# Reading a Methyltransferase Surface Through Its Antibody

One glutamine on this target takes contacts from both chains of the antibody facing it. Around it lie a small serine, several greasy methionines and leucines, and a scattering of arginines, so the site mixes polar, oily and positively charged ground. The target is a SAM-dependent methyltransferase from Betaproteobacteria, an enzyme of the family that moves methyl groups from S-adenosylmethionine onto other molecules.

Target sequence: MSKQTEPAVSLSTDQSVFLKSWLKRPMRTGAVAPSSNALARLITRDILPNAGPVIELGPGTGAFTRCILAKGVPECDLTLVENCPEFTALLRQRFPAARLLDMDVTRMRRRRDPWQSMQAQAVISGLPLLTMGMRAQWNVVGACMQSLQAGAALYQFTYMTRCPIAPEILTRMNLRAERIGSSLLNLPPASVYRIALNT

The binder is an antibody Fv, with a heavy chain (HC) and a light chain (LC), numbered sequentially along each chain.

Starting design, HC then LC: VH: EVQLVESGGNLVQPGGSLRLSCEVSGFNIRAFYMSWVRQAPGQGLEWLSIIKNLNNPNYAESVKDRFTISRPDSKNTLYLQMNSLRAEDTGTYFCARPPGARRNHQGVWGQGTTVTVSS VL: DIQMTQSPSSLSASVGDRVTITCQASQDIRRRLNWYQQKPGKAPKLLIYGATTLETGVSSKFSGSGSGTHFTLTISSLQPEDIATYYCQQRFDFPYSFGGGTKVEIK

Co-folded model of the target and the binder:
Amino acid sequence: MSKQTEPAVSLSTDQSVFLKSWLKRPMRTGAVAPSSNALARLITRDILPNAGPVIELGPGTGAFTRCILAKGVPECDLTLVENCPEFTALLRQRFPAARLLDMDVTRMRRRRDPWQSMQAQAVISGLPLLTMGMRAQWNVVGACMQSLQAGAALYQFTYMTRCPIAPEILTRMNLRAERIGSSLLNLPPASVYRIALNT
Amino acid sequence: EVQLVESGGNLVQPGGSLRLSCEVSGFNIRAFYMSWVRQAPGQGLEWLSIIKNLNNPNYAESVKDRFTISRPDSKNTLYLQMNSLRAEDTGTYFCARPPGARRNHQGVWGQGTTVTVSS
Amino acid sequence: DIQMTQSPSSLSASVGDRVTITCQASQDIRRRLNWYQQKPGKAPKLLIYGATTLETGVSSKFSGSGSGTHFTLTISSLQPEDIATYYCQQRFDFPYSFGGGTKVEIK
Repeated sequence: MSKQTEPAVSLSTDQSVFLKSWLKRPMRTGAVAPSSNALARLITRDILPNAGPVIELGPGTGAFTRCILAKGVPECDLTLVENCPEFTALLRQRFPAARLLDMDVTRMRRRRDPWQSMQAQAVISGLPLLTMGMRAQWNVVGACMQSLQAGAALYQFTYMTRCPIAPEILTRMNLRAERIGSSLLNLPPASVYRIALNT
Repeated sequence: EVQLVESGGNLVQPGGSLRLSCEVSGFNIRAFYMSWVRQAPGQGLEWLSIIKNLNNPNYAESVKDRFTISRPDSKNTLYLQMNSLRAEDTGTYFCARPPGARRNHQGVWGQGTTVTVSS
Repeated sequence: DIQMTQSPSSLSASVGDRVTITCQASQDIRRRLNWYQQKPGKAPKLLIYGATTLETGVSSKFSGSGSGTHFTLTISSLQPEDIATYYCQQRFDFPYSFGGGTKVEIK
């Protein structure tokens, strides 16, 4: 059964629109990937209680956030970056000791940003990176790398079968992306990528 | 064996320039933050600069706009370019690798190189 | 800038004494504090990081405590090889300032 139009040949266009709409809906409705105890354990697997602060990008309702805290990270060492008003209100209620940054993640690399001294052990990202252009990804990935301890990593989940970060960004920043696992219990299945300096 | 070896310290007149080098062995310099710290004769330690992931630098205000930290991709060497030197820049300059939190990475310092700024 | 105040600036103690050095930060730095030992004519050596964690290969006679704004380095039994100047350093925000140092001598 063939695709109705030449969109099958131009899969990136039609597929991209469908995926962007689907990803946007979970973000707008406050749904973090359903998950997701398996996904939450996978994306937080490397977190240690005494290894420094943790940053979470796009926590939504806090599903991964609870798993980060269960790993023994003090709530006051947790930074949450979210700009959706419904989510920020909920996160302040649920995690009052965490540092909530009500801001656009693409602005984290600003010059006056105190971000650079944090030295986080990990950045846990629930952001829909596939819907971001290369400039936005560059700014987000750059800010993450600036906030991380040397040798620490960004952990990005995705419903796609490959790393959502553009290969050009990985090459120019000398980063390596490694799939550390997948959760087949998710619908759709989700994978986690670990992004770190290529050494 | 992990080693950091500084060189390039010299006697220089006020307003002059020097380039310090820190040759690194036993690890990949790009896998770590790297710092410069100085110590004036008989004085305490003063943090000067750090180069972070993606070669992003930070500087102490006292040396901002005069000093430049760098580590070229093809070399396992850290540099400090020092311009517009002043008498108060006199001291011993150390390069350092701070510890990493995720692994028990030992903090490592070089032996230092001496800079004297005198007319 | 975060100011780090060390005290005392110098001390003399007898062999076997328990020695305590303090470091005060001008603001909350959590546990983002390191302790260093510098012997005369030598580069500094890391003793403790994260306020309390002993660096690999460092004697357990050294211990660190504290969080927030007040921190302590303790030498449980002072020996001749411990003659040095000791520095704290905060790593909470740039510039990563050092304390003024504590020179430790034996009577």

The glutamine is target Gln119, met at the start by HC Tyr33 and LC Tyr96. Structures and binding outcomes alike are computed here, not measured, and whether any of these designs really binds is unknown. Each variant is compared with the template, the best design so far.

## 1. Light chain position 91

LC Arg91, in CDR-L3, lies lightly against target Ser117 and Gln119. The substitution is LC R91K, which keeps the positive charge on a different side chain.

Could you give me your best estimate of whether LC R91K strengthens, weakens or preserves binding to the target?

Prediction: Strengthens, by this estimate. The variant becomes the template. Lys91 keeps the same light contacts, so they don't explain the gain.

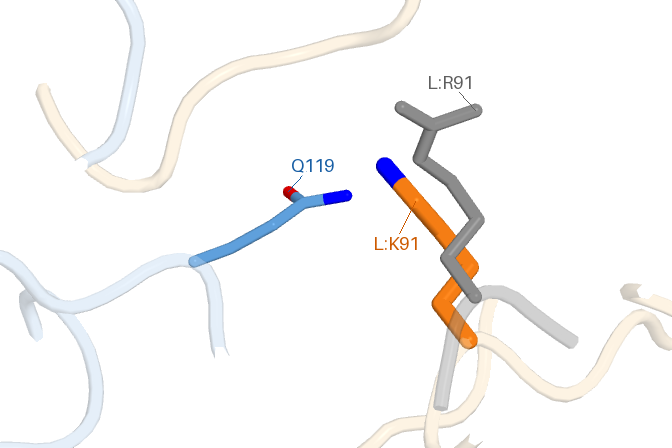
LC R91K beside target Gln119, with the old side chain in gray, the new one in orange and the target residue in blue. In every panel, a dashed line is a polar contact in that particular model; some don't hold up in repeat predictions, and the text doesn't count them.

## 2. Light chain position 94

LC Phe94, also in CDR-L3, rests its ring on target Ser117. LC F94R puts a long, charged side chain there.

Does LC F94R weaken or strengthen binding to the target?

Prediction: Weakens, by a large margin, and the template stays. The model finds no dependable placement for Arg94. Repulsion is a plausible reason, since target Arg112 belongs to the same site.

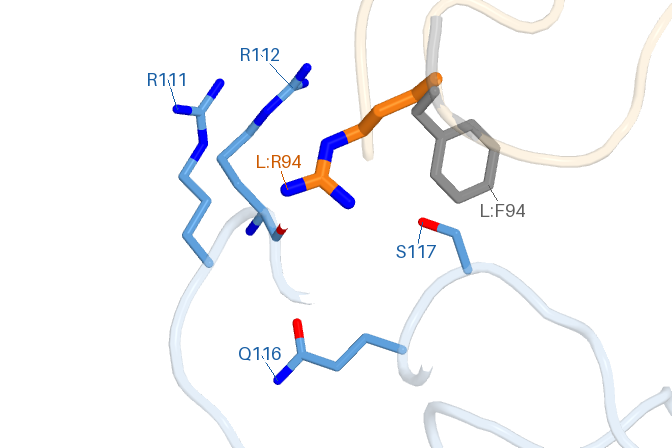
LC F94R near target Arg111, Arg112, Gln116 and Ser117.

## 3. Heavy chain positions 52 and 101

HC Lys52, in CDR-H2, grazes target Gln116. HC Ala101, in CDR-H3, sits against target Ala51. The variant is HC K52E + HC A101L.

Please excuse the basic question, but what does HC K52E + HC A101L do to affinity for the target?

Prediction: Reduces it greatly; the template is unchanged. Neither new residue settles into a trustworthy position. Reversing the charge at 52 may contribute, but the pair can't be separated.

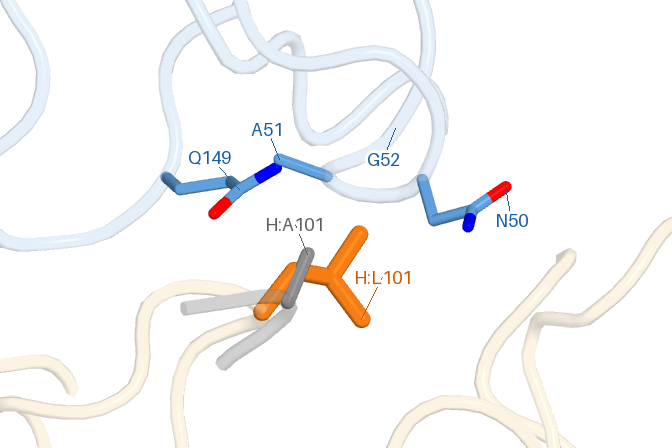
HC A101L near target Asn50, Ala51, Gly52 and Gln149.

## 4. Heavy chain position 30

HC Arg30, in CDR-H1, makes only marginal contact with target Leu197. HC R30E swaps its positive charge for a negative one.

Could you give me your best estimate of whether HC R30E strengthens, weakens or preserves binding to the target?

Prediction: Weakens it severely, by this estimate, so the template stands. Glu30 has the same marginal contact with Leu197, which leaves the drop unexplained by contacts. Loss of the positive charge is a possible cause.

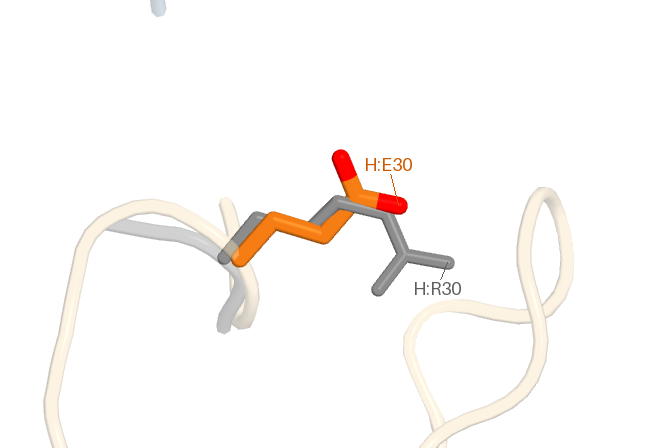
HC R30E, with no target residue close enough to be drawn.

## 5. Heavy chain positions 54 and 105

HC Leu54, in CDR-H2, nestles against target Gly142, Met145 and Met173. The side chain of HC His105, in CDR-H3, hydrogen-bonds to the backbone of target Ala150. The variant is HC L54F + HC H105F.

Does HC L54F + HC H105F weaken or strengthen binding to the target?

Prediction: Weakens, and far so; the template is kept. Neither phenylalanine has a reliable modelled position. One likely factor is that a phenylalanine side chain can't replace the histidine's hydrogen bond, though the bulkier residue at 54 could matter too.

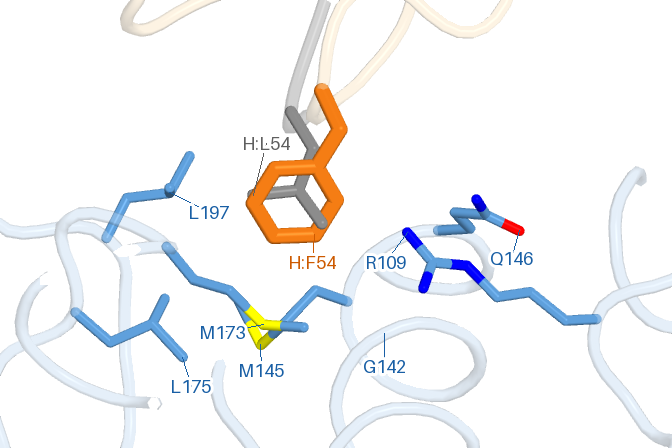
HC L54F near target Gly142, Met145, Met173 and Leu197.

## 6. Heavy chain positions 52 and 58

HC Lys52 returns, still grazing target Gln116. HC Asn58, in the same CDR-H2, has no steady target contact. The variant is HC K52S + HC N58A.

Please excuse the basic question, but what does HC K52S + HC N58A do to affinity for the target?

Prediction: Reduces it by a wide margin, and the template carries on. Both new residues are left without a well-defined position. Serine removes the lysine's charge and length, a possible reason, but the two substitutions were not tested apart.

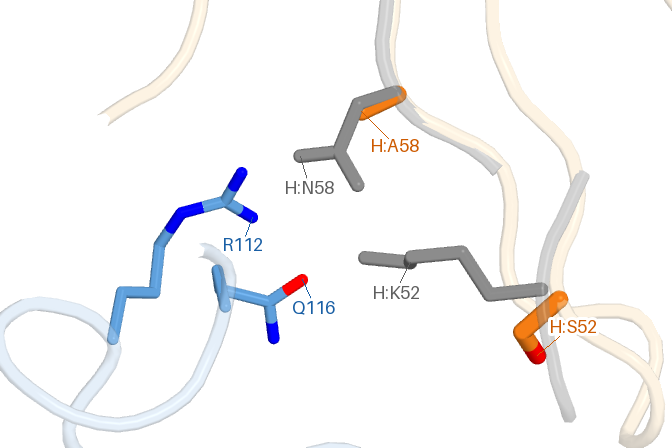
HC K52S and HC N58A near target Arg112 and Gln116, with the variant laid onto the earlier design's pose.

## 7. Heavy chain position 33

HC Tyr33, in CDR-H1, packs against target Gln119, Gln149 and Ala150, and its side chain hydrogen-bonds to the backbone of target Leu148. HC Y33N offers a smaller, polar side chain.

Could you give me your best estimate of whether HC Y33N strengthens, weakens or preserves binding to the target?

Prediction: Preserves it, roughly, by this estimate. The template stays as it was. Asn33 gives up the earlier contacts for a hydrogen bond with Gln119. The backbone of HC Ala101 gains one to Gln149, while LC Tyr96 loses its own with Gln119. New polar contacts may offset the lost packing.

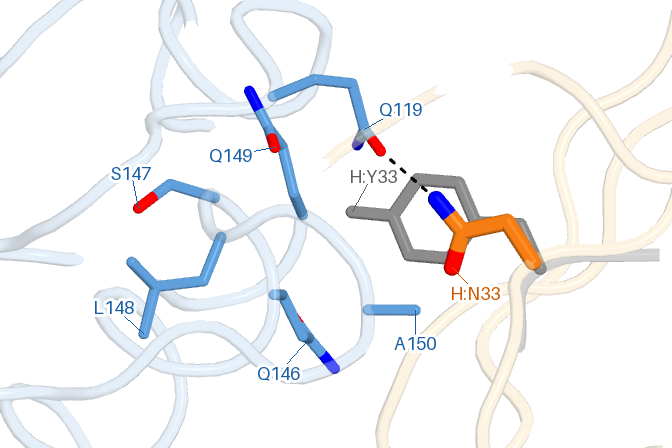
HC Y33N near target Gln119, Leu148, Gln149 and Ala150.

## 8. Heavy chain positions 32 and 56

HC Phe32, in CDR-H1, skims target Ala150. HC Asn56, in CDR-H2, lies against target Gln146. The variant is HC F32W + HC N56Y.

Does HC F32W + HC N56Y weaken or strengthen binding to the target?

Prediction: Weakens, so the template holds. Trp32 still only skims Ala150, and Tyr56 keeps Gln146 while adding a hydrogen bond with Arg109. These contacts don't explain the loss; the extra bulk may carry a cost they don't show.

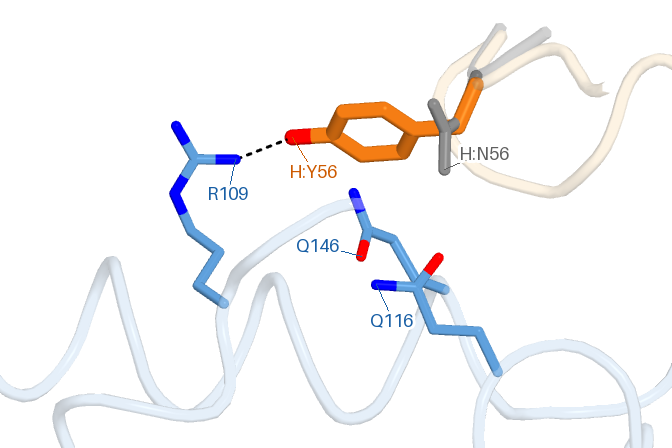
HC N56Y near target Arg109, Gln116 and Gln146.

## 9. Heavy chain positions 30 and 52

HC Arg30 and HC Lys52 have only slight contacts, with target Leu197 and Gln116 respectively. HC R30G + HC K52Y removes both positive charges.

Please excuse the basic question, but what does HC R30G + HC K52Y do to affinity for the target?

Prediction: Reduces it heavily; the template remains. The model is unsure where either new residue goes. Losing positive charge is again a candidate reason, with no way to tell which position matters more.

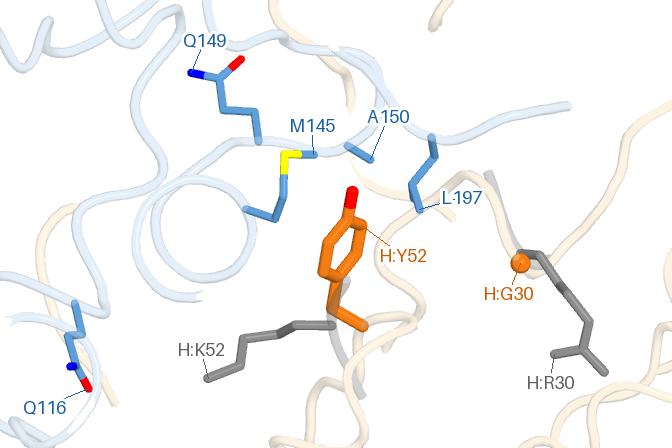
HC R30G and HC K52Y near target Gln116, Met145, Gln149 and Leu197.

## 10. Heavy chain position 30 with light chain position 92

HC Arg30 still has its faint contact with target Leu197. LC Phe92, in CDR-L3, uses its backbone to hydrogen-bond to target Ser117. The variant is HC R30Y + LC F92K.

Could you give me your best estimate of whether HC R30Y + LC F92K strengthens, weakens or preserves binding to the target?

Prediction: Weakens it strongly, by this estimate, leaving the template in place. Neither new side chain is placed with any certainty. The variant removes a charge at one position and an aromatic ring at the other; either could be to blame.

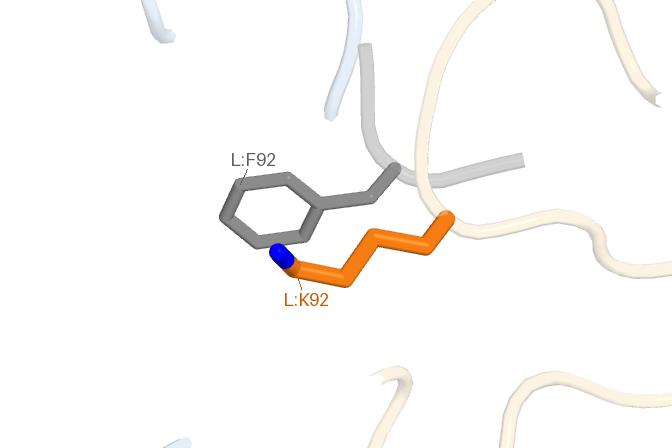
LC F92K, with no target residue close enough to be drawn.

## 11. Heavy chain positions 33 and 53

HC Tyr33 has the contacts described in trial 7. The side chain of HC Asn53, in CDR-H2, hydrogen-bonds to the backbones of target Met145 and Leu148 and packs on Leu197. The variant is HC Y33W + HC N53F.

Does HC Y33W + HC N53F weaken or strengthen binding to the target?

Prediction: Strengthens, and this variant is the new template. Trp33 keeps the hydrogen bond to the Leu148 backbone and covers Ser117, Gln119 and Ser147. Phe53 loses the asparagine's hydrogen bonds but spreads over Met145, Leu148, Gln149, Ala150 and Leu197. LC Asp93 and LC Tyr96 lose hydrogen bonds with Ser117 and Gln119. The larger aromatic surface probably helps, though the pair shares the credit.

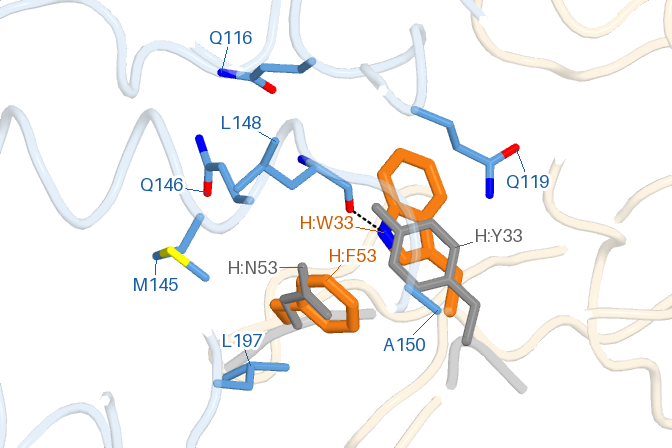
HC Y33W and HC N53F near target Gln119, Met145, Leu148, Ala150 and Leu197.

## 12. Heavy chain position 101

HC Ala101 packs on target Ala51, and its backbone hydrogen-bonds to Gln149. HC A101R adds length and positive charge.

Please excuse the basic question, but what does HC A101R do to affinity for the target?

Prediction: Raises it, and the variant becomes the template. Arg101 hydrogen-bonds to the backbone of target Asp46 and with Gln121, and packs along Gln149, Gly151 and Ala152. The backbone bond to Gln149 survives, and another forms with the Ala150 backbone. In exchange, HC His105 loses its hydrogen bond to Ala150 and LC Lys91 loses one with Gln119. The likely reason is reach: arginine has polar groups where alanine has none.

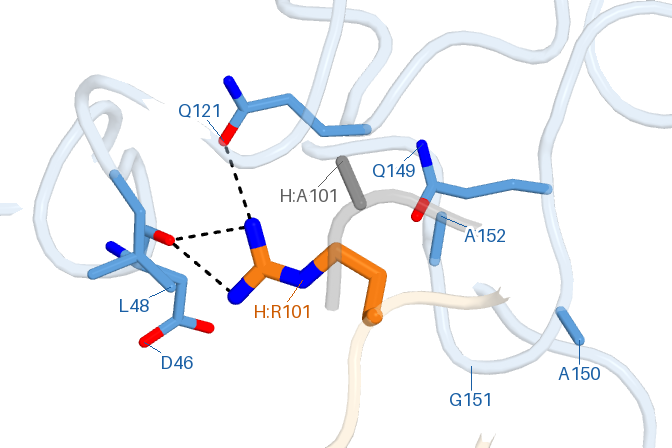
HC A101R near target Asp46, Gln121, Gln149 and Gly151, with the old binder laid onto the new pose.

## 13. Light chain position 30

The side chain of LC Arg30, in CDR-L1, hydrogen-bonds to the backbone of target Ala97, but its charge sits close to that of target Arg99. LC R30Y removes the charge.

Could you give me your best estimate of whether LC R30Y strengthens, weakens or preserves binding to the target?

Prediction: Weakens, by this estimate; the template is retained. Tyr30 packs on Cys76 but lacks the bond to Ala97. Elsewhere, HC Arg101 loses its hydrogen bond with Gln121. Those lost bonds may outweigh the relief from Arg99.

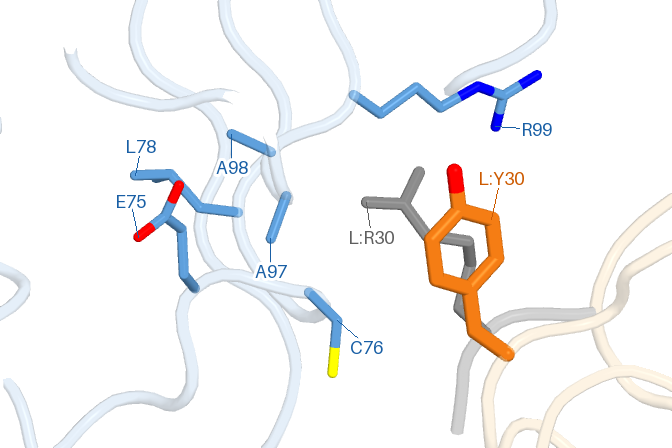
LC R30Y near target Cys76, Ala97 and Arg99.

## 14. Heavy chain positions 33 and 54

HC Trp33 covers target Ser117, Gln119 and Ser147 and hydrogen-bonds to the Leu148 backbone. HC Leu54 packs on Gly142 and Met173. The variant is HC W33Q + HC L54Y.

Does HC W33Q + HC L54Y weaken or strengthen binding to the target?

Prediction: Weakens, very markedly, and the template survives. Neither replacement has a position worth trusting. Lost aromatic surface at 33 and added bulk at 54 are both plausible causes, and this pair can't separate them.

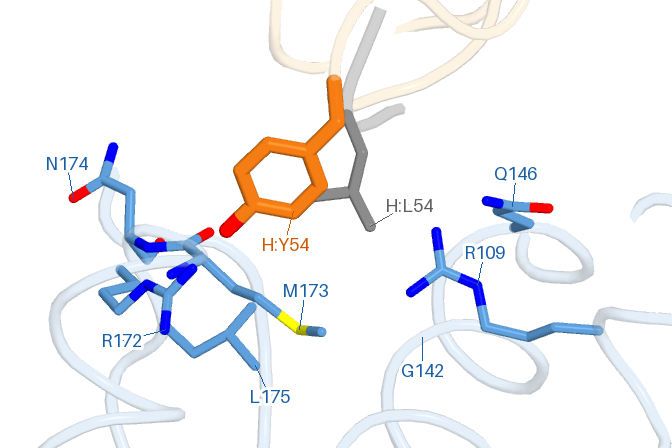
HC L54Y near target Gly142, Gln146 and Met173, with the variant laid onto the earlier design's pose.

## 15. Light chain position 53

LC Thr53, in CDR-L2, comes just within reach of target Asn50. LC T53N exchanges one small polar residue for another.

Please excuse the basic question, but what does LC T53N do to affinity for the target?

Prediction: Leaves it about the same, so the template doesn't change. Asn53 has the same slight contact with Asn50, in keeping with so mild a swap.

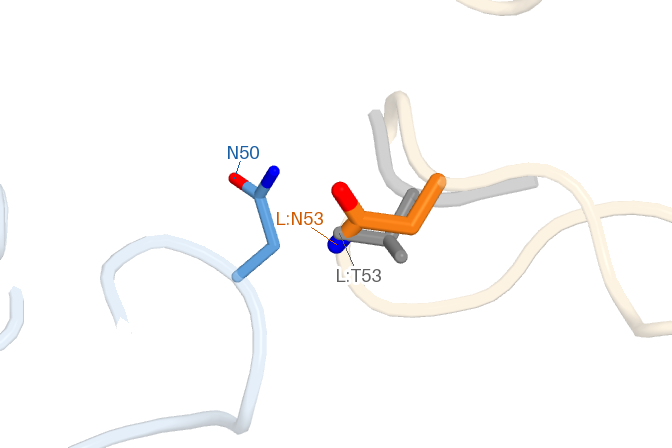
LC T53N beside target Asn50.

## 16. Heavy chain position 98 with light chain position 53

HC Pro98, in CDR-H3, packs on target Gln119. LC Thr53 again lightly meets Asn50. The variant is HC P98N + LC T53N.

Could you give me your best estimate of whether HC P98N + LC T53N strengthens, weakens or preserves binding to the target?

Prediction: Strengthens, by this estimate, and the variant takes over as template. Asn98 touches Gln119 less than proline did, while LC Asn53 now packs on Asn50. HC Trp33 adds Leu148, HC Phe53 regains Ala150, and LC Lys91 regains its hydrogen bond with Gln119. As LC T53N alone was neutral, the gain seems to need HC P98N, by itself or in combination. The direct contacts at 98 don't explain why.

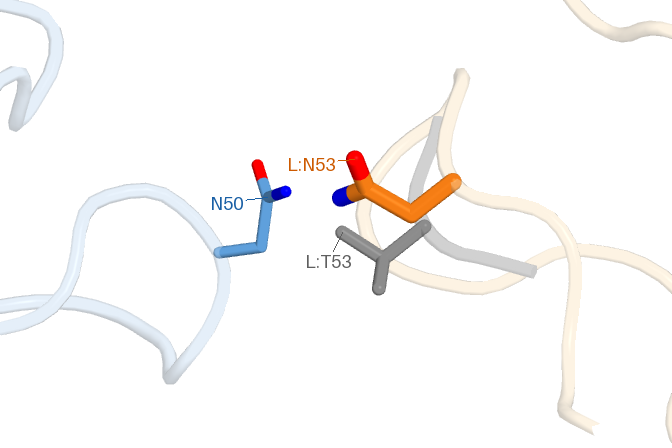
LC T53N, as part of the paired variant, beside target Asn50.

## 17. Light chain position 49

LC Tyr49, a framework residue, lightly touches target Asn50. LC Y49S trims it to a small polar side chain.

Does LC Y49S weaken or strengthen binding to the target?

Prediction: Neither; it's about steady, and the template stays. Ser49 has no lasting target contact, and LC Arg30 no longer sits close to Arg99. Tyr49 was contributing little contact, so there was probably little to lose.

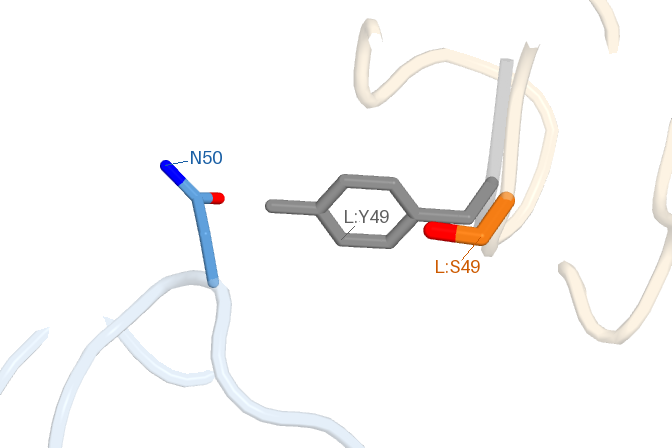
LC Y49S beside target Asn50.

## The best design

The variant from trial 16 is the overall best, predicted to bind far better than the starting design.

Final design, HC then LC: VH: EVQLVESGGNLVQPGGSLRLSCEVSGFNIRAFWMSWVRQAPGQGLEWLSIIKFLNNPNYAESVKDRFTISRPDSKNTLYLQMNSLRAEDTGTYFCARNPGRRRNHQGVWGQGTTVTVSS VL: DIQMTQSPSSLSASVGDRVTITCQASQDIRRRLNWYQQKPGKAPKLLIYGATNLETGVSSKFSGSGSGTHFTLTISSLQPEDIATYYCQQKFDFPYSFGGGTKVEIK

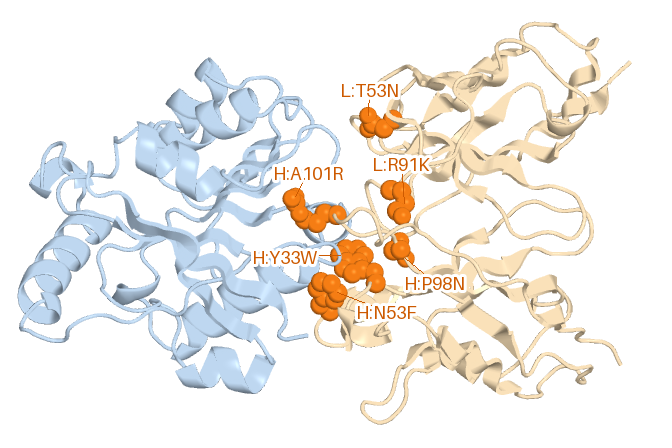
The whole final complex, with the target in pale blue, the binder in pale orange and the side chains changed from the start as orange spheres.

## What this target wants from a binder

The predictions favor broad aromatic surface from the heavy chain over the target's Met145, Leu148 and Leu197. Tryptophan at HC 33 and phenylalanine at HC 53 supply it, though they were only tested together, and asparagine at 33 did as well as the original tyrosine. Leucine suits HC 54, against Met145 and Met173; both larger aromatics there came with steep losses, always alongside another change.

At HC 101, the predictions favor a long, polar, positively charged side chain that reaches Asp46 and Gln121. They also favor keeping the positive charges at HC 30 and HC 52. Every replacement there fared far worse, although only the glutamate at 30 was tested alone.

On the light chain, arginine at 30 is favored for its bond to Ala97, despite nearby Arg99. Lysine is preferred at 91, and phenylalanine at 94, where arginine did badly. Phenylalanine at 92 looks worth keeping, with less certainty. In the final model, LC Asp93 forms a salt bridge with target Arg112, a reminder that an acid can suit this arginine-bearing edge. LC 49 and LC 53 look tolerant.

The main things to avoid are new positive charge near Arg112, loss of positive charge at HC 30 or 52, and extra bulk at HC 54.